# Tuning a minibinder against an ABM domain-containing protein

The target is a bacterial ABM domain-containing protein.

Target sequence: MLERVRRSEMLSLIVSVQVKPEKRKRFLEVIADNAARSVRDEPGCLRFDVVEHAEEPNHFFFYELYRDAEAFAEHKAAPHFADWRVGADECLVPGSQVNTFAEVLVSESDATAHA

Starting binder: MPVYRFRLPNPEDRDYRRRVFRSLAALRRELGRYGVSVEIVDRGDIIELIVRNATPGYARVVADFALYLPADPGVLERDALAFLRFMIRLVRRQ

Predicted structure:
Amino acid sequence: MLERVRRSEMLSLIVSVQVKPEKRKRFLEVIADNAARSVRDEPGCLRFDVVEHAEEPNHFFFYELYRDAEAFAEHKAAPHFADWRVGADECLVPGSQVNTFAEVLVSESDATAHA
Amino acid sequence: MPVYRFRLPNPEDRDYRRRVFRSLAALRRELGRYGVSVEIVDRGDIIELIVRNATPGYARVVADFALYLPADPGVLERDALAFLRFMIRLVRRQ
């Protein structure tokens, strides 16, 4: 059943990163911590998924979903975001992170009421 | 005439200040395309943004940018610009 969501305020972010091969295990620890704490501790973080490119090892994508722009600013101010920034500087191929903001058209996995 | 104020987390860091002011110049430039005036006043630790000729939607863009920019001292200018353009797009689609 399709959940009705007010998409005009939601902010989705698609992140592409490349990770230094020797830092893979460390990266997975750092991003898992950021993702878990984002969803657990931020009321406005509705989703934080991490996936890897099927054919390119150490090429990852994040899908992040925020209730609105204020929620995204709160994410960037969180202590777990600061921890992620330190880990990212250590683990990512320099300059490889690409952030793409996207408009939400359909979101079914967060189908509980948003009031 | 809305005025938005925010505190710089690292006011003595010259590289950080340079990045912040380049991002603020982008804010002024992008909103200027829609007739919105943004005056940037440097108080040292505090930055003031004085907004003129803005609809409520464009004033909200400035407010959100003022929350976003200091929240992450490591933010890159290109990411600040991407955020800004996205917020403007949301305003223009309503």

All structures and binding outcomes described here are computed rather than measured.

## 1. A71W

A71, in the binder's second helix, rests against target K76. The A71W variant's predicted affinity sinks below that of the starting design, which remains the running best. No reliable bound pose emerges, possibly because tryptophan is too bulky for a space that suits a methyl group.

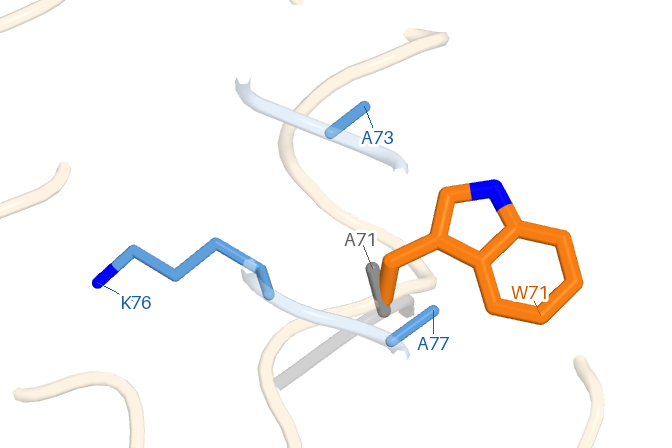
A71W near target A73, K76 and A77, with the old side chain in gray, the new one in orange and target residues in blue. Dashes in these pictures mark polar contacts in a single prediction; the text counts only contacts that most of the models share.

## 2. R78V

R78, in the binder's third helix, hydrogen-bonds to the backbone of target Q97. When binding is modelled, R78V hurts it badly. The variant cannot be placed on the target with confidence. Valine's short, nonpolar side chain cannot donate a hydrogen bond, so the mutation may remove an anchor.

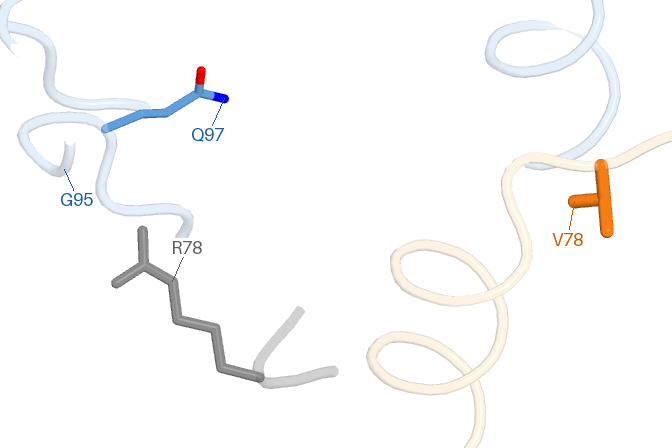
R78V laid onto the earlier design's pose, near target G95 and Q97.

## 3. L76R

L76 sits in the loop between the binder's second and third helices and has no lasting contact with the target. In terms of predicted binding, L76R makes the binder superior to the running best, and it is carried forward.

The arginine hydrogen-bonds to the backbone of target Q97. Binder D79 also settles against target N99, while binder A71 loses touch with target K76. A long side chain tipped with hydrogen-bond donors probably helps secure this loop.

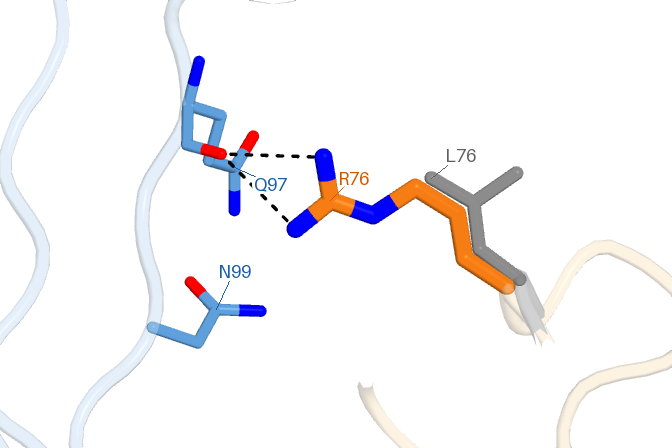
L76R with target Q97 and N99.

## 4. Q94R

Q94, the binder's last residue, only grazes target S8. The Q94R variant's computed affinity falls far below the running best. Arginine brushes target E9 instead, and binder D79 loses a hydrogen bond to target N99. Placing a positive charge near glutamate might seem helpful, but no salt bridge appears, and these small changes hardly explain so large a drop.

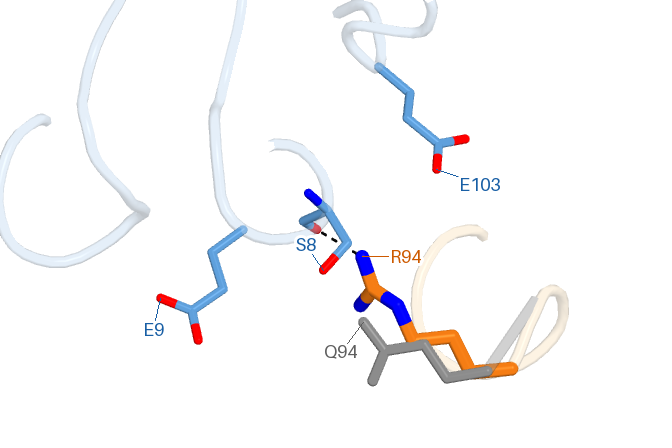
Q94R with target S8, E9 and E103.

## 5. R76S

Binder R76 reaches from its loop to the backbone of target Q97. Binding is computed for R76S, which weakens it. Serine finds no steady partner, probably because it is too short. Binder D79 also loses its packing and hydrogen bond with target N99, and binder D72 loses a salt bridge to target R85.

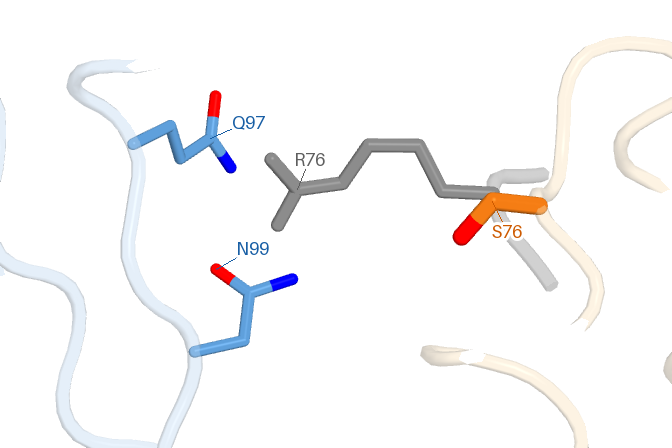
R76S with target Q97 and N99.

## 6. A82F

A82, in the binder's third helix, lies against F101 on a target strand. As a binder, A82F is predicted to be far inferior to the running best. It yields no trustworthy pose. Aromatic rings can pack well together, but alanine's small size may be what lets the helix approach this strand.

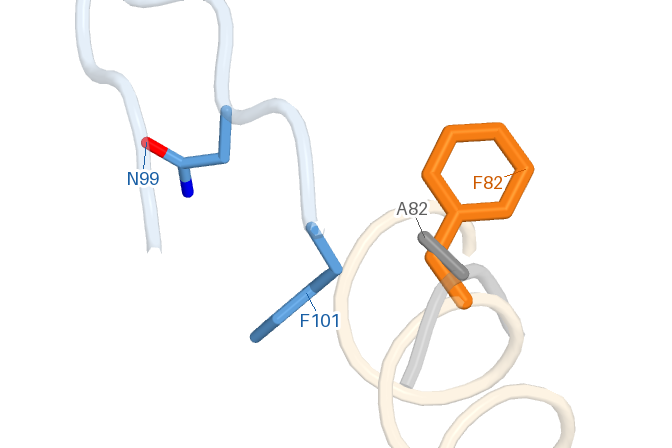
A82F with target N99 and F101.

## 7. D72M

Binder loop residue D72 packs against target K76 and F81 and forms salt bridges with target K76 and R85. The D72M variant's expected affinity drops far below the running best. Its position on the target is uncertain. The likely cost is the loss of a negative charge beside two positive side chains.

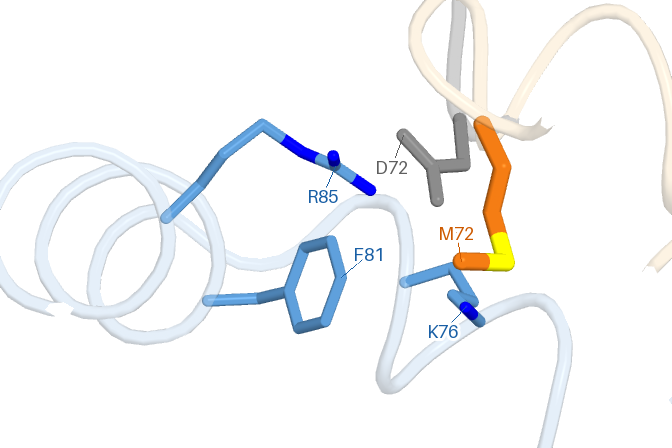
D72M laid onto the earlier design's pose, near target K76, F81 and R85.

## 8. D72E

D72E lengthens the binder side chain that bridges target K76 and R85 by one methylene group, keeping its charge. Modelled binding suffers greatly, and again no dependable pose emerges. Charge alone appears insufficient: aspartate's shorter reach may be needed to position the carboxylate or shape the loop.

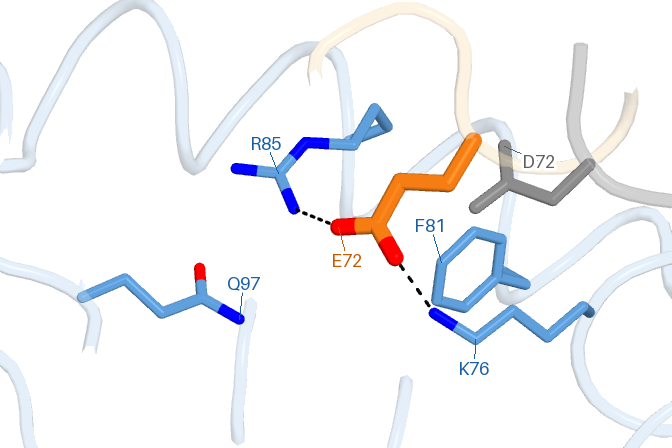
D72E with target K76, F81, R85 and Q97.

## 9. Y68W

Y68, in the binder's second helix, nestles against target F72 and K76. For binding the target, Y68W is expected to be much worse than the running best. With no reliable pose, the cause is a guess, but tryptophan's wider double ring may fit poorly against the target helix.

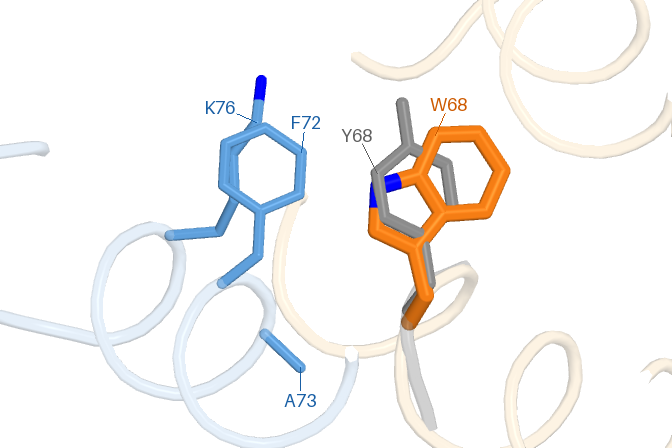
Y68W laid onto the earlier design's pose, near target F72, A73 and K76.

## 10. D64L

D64, also in the binder's second helix, touches target A69. The D64L variant's predicted affinity falls below the running best.

Leucine contacts both A69 and E70 on the target. Binder A71 shifts from target A73 to target K76 and A77, and target E103 gains a salt bridge with binder R89 while losing contact with binder L90. A large nonpolar group may sit poorly beside E70, but these mixed changes leave the cause unclear.

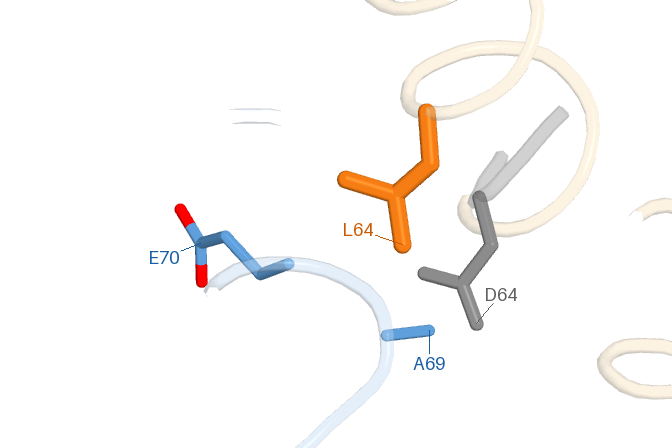
D64L with target A69 and E70.

## 11. R76I

R76I puts a branched, nonpolar residue in place of the binder arginine that bonds to the backbone of target Q97. The calculations indicate that this hurts binding. Isoleucine makes no consistent target contact, and binder D79 again loses its hold on target N99. In this design, arginine seems to support that nearby contact as well as its own.

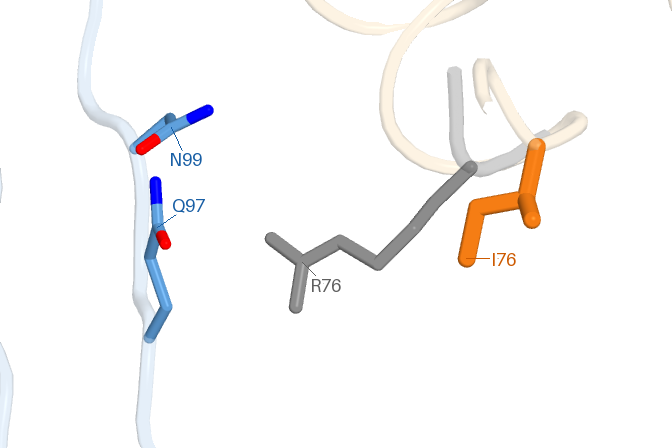
R76I with target Q97 and N99.

## 12. Q94A

Q94A trims the binder's terminal glutamine, which lightly touches target S8. In predicted binding, the result is inferior to the running best. Alanine has no steady target partner, and the salt bridge between binder D72 and target R85 disappears. Both replacements at position 94 disturb contacts elsewhere, suggesting an indirect effect of unknown origin.

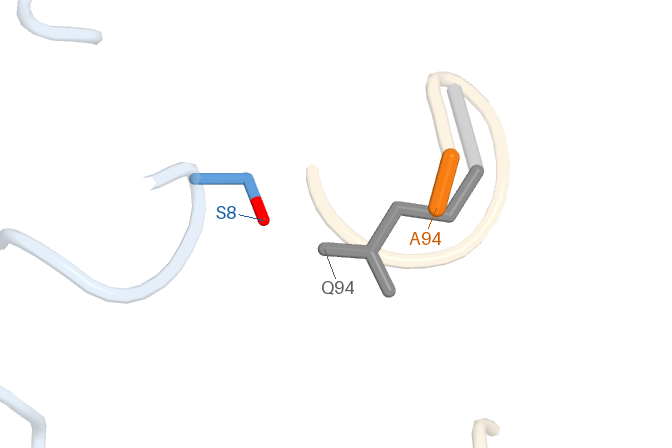
Q94A with target S8.

## 13. V75F

V75, in the binder loop before the third helix, makes only glancing contact with target R85. The V75F variant's computed affinity rises above the running best, so the mutation is kept alongside L76R.

Phenylalanine also just skims R85, but binder Y68 gains a hydrogen bond to target K76. The larger ring may help indirectly, by adjusting how the loop and second helix sit.

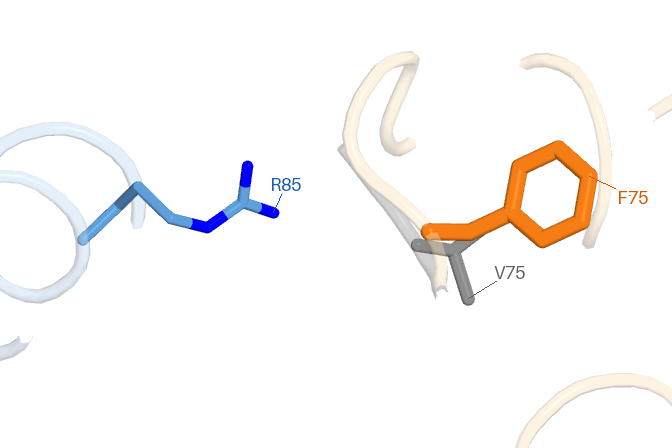
V75F with target R85.

## 14. D64T

D64T swaps the binder aspartate resting on target A69 for a small, uncharged polar residue. When binding is modelled, the mutation helps, and it joins the running best.

Threonine keeps the A69 contact. Binder A71 moves from target A73 to target K76 and A77, and binder R89 forms a salt bridge with target E103. D64L produces those shifts too, so they cannot explain the gain alone. Threonine may remove a negative charge near target E70 without leucine's bulk, and it leaves binder L90 in contact with E103.

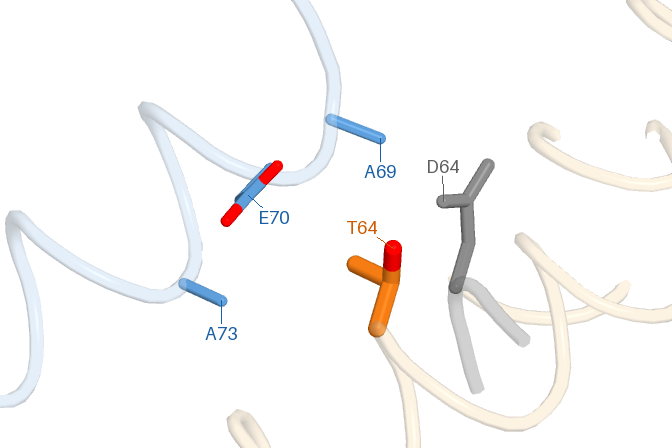
D64T with target A69, E70 and A73.

## 15. R76S

R76S is now tried in a binder carrying F75 and T64, where R76 still bonds to the backbone of target Q97. In terms of predicted binding, it is on par with the running best, which keeps its arginine.

Serine again loses the hydrogen bond, but unlike in trial 5, the other contacts survive. Perhaps V75F, D64T or both make the interface less dependent on this position.

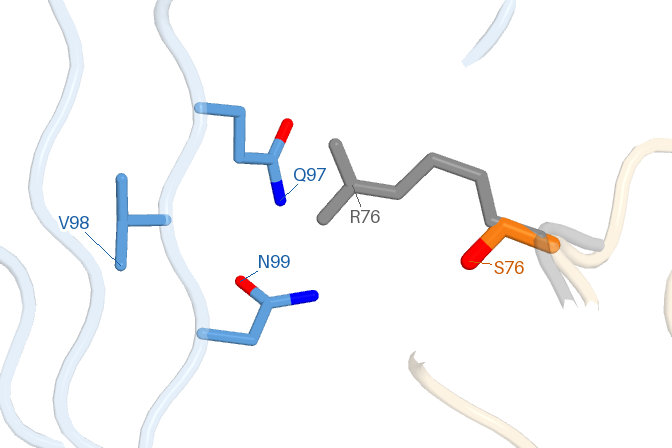
R76S with target Q97, V98 and N99.

## 16. R76N

R76N replaces the same binder arginine, bonded to target Q97, with a shorter, neutral amide. The variant's expected affinity stays about level with the running best, and the mutation is not adopted. Asparagine makes no lasting target contact, yet nothing else is lost, which fits the idea that this hydrogen bond has become dispensable.

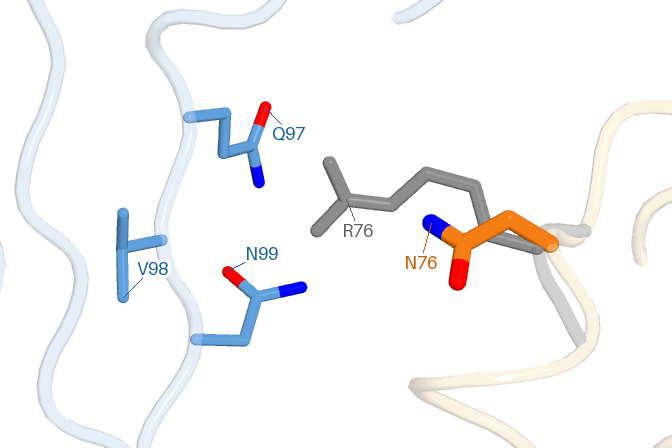
R76N with target Q97, V98 and N99.

## 17. F86Y

F86, in the binder's third helix, presses against target L11, F101, A102 and E103. Binding is computed for F86Y, which weakens it.

Tyrosine adds a hydrogen bond to the backbone of target M10 but loses contact with A102, and binder L90 parts from target E103. The new bond probably fails to repay the disturbed packing and the cost of taking a hydroxyl group out of water.

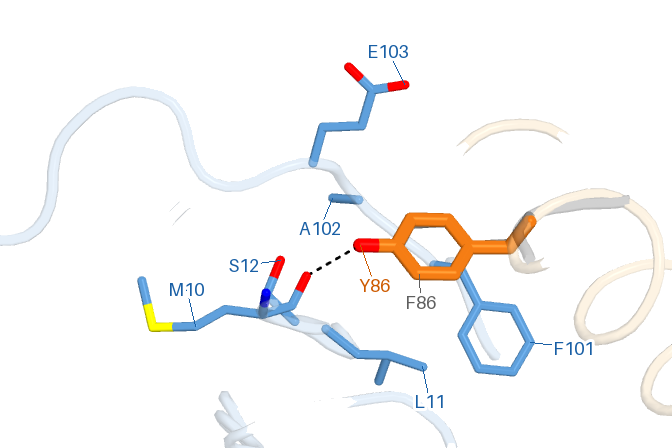
F86Y with target M10, L11, S12, F101, A102 and E103.

## What this target wants from a binder

The best design overall is D64T/V75F/L76R, from trial 14. It is predicted to bind far better than the start, with a confidently modelled interface.

Final binder: MPVYRFRLPNPEDRDYRRRVFRSLAALRRELGRYGVSVEIVDRGDIIELIVRNATPGYARVVATFALYLPADPGFRERDALAFLRFMIRLVRRQ

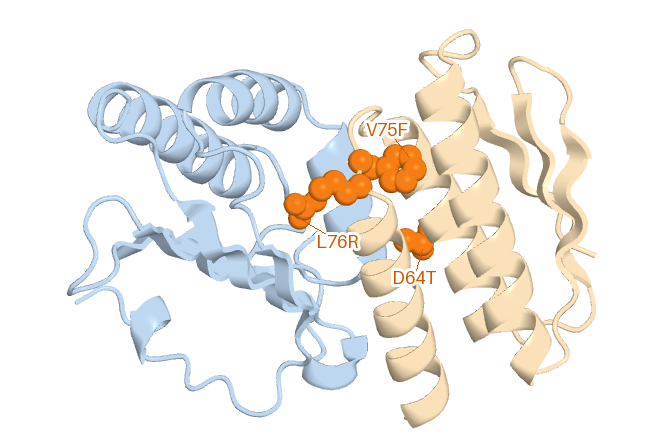
The final complex, with the target in pale blue, the binder in pale orange and side chains that differ from the start as orange spheres.

The predictions favor a closely fitted hydrophobic center. Binder F83, which no trial changes, lies against target L11, A69, F72 and F101. Around it, the binder does better with phenylalanine than tyrosine at 86, and with tyrosine than tryptophan at 68. Small alanines suit positions 71 and 82, where large rings are best avoided.

At the edges, the predictions favor polar side chains with suitable reach. Binder position 72 calls for aspartate to pair with target K76 and R85, and even glutamate is a poor substitute. Binder D79 hydrogen-bonds to target N99, and binder R89 and R93 pair with target E103, though none of these is tested by mutation. Arginine at binder position 76 reaches the backbone of target Q97, but serine or asparagine does about as well once F75 and T64 are present.

Finally, the predictions favor compact, neutral threonine at binder position 64 and phenylalanine at 75. They also favor keeping binder R78 and Q94: neither is a main contact in the final complex, yet every replacement tried lowers computed binding.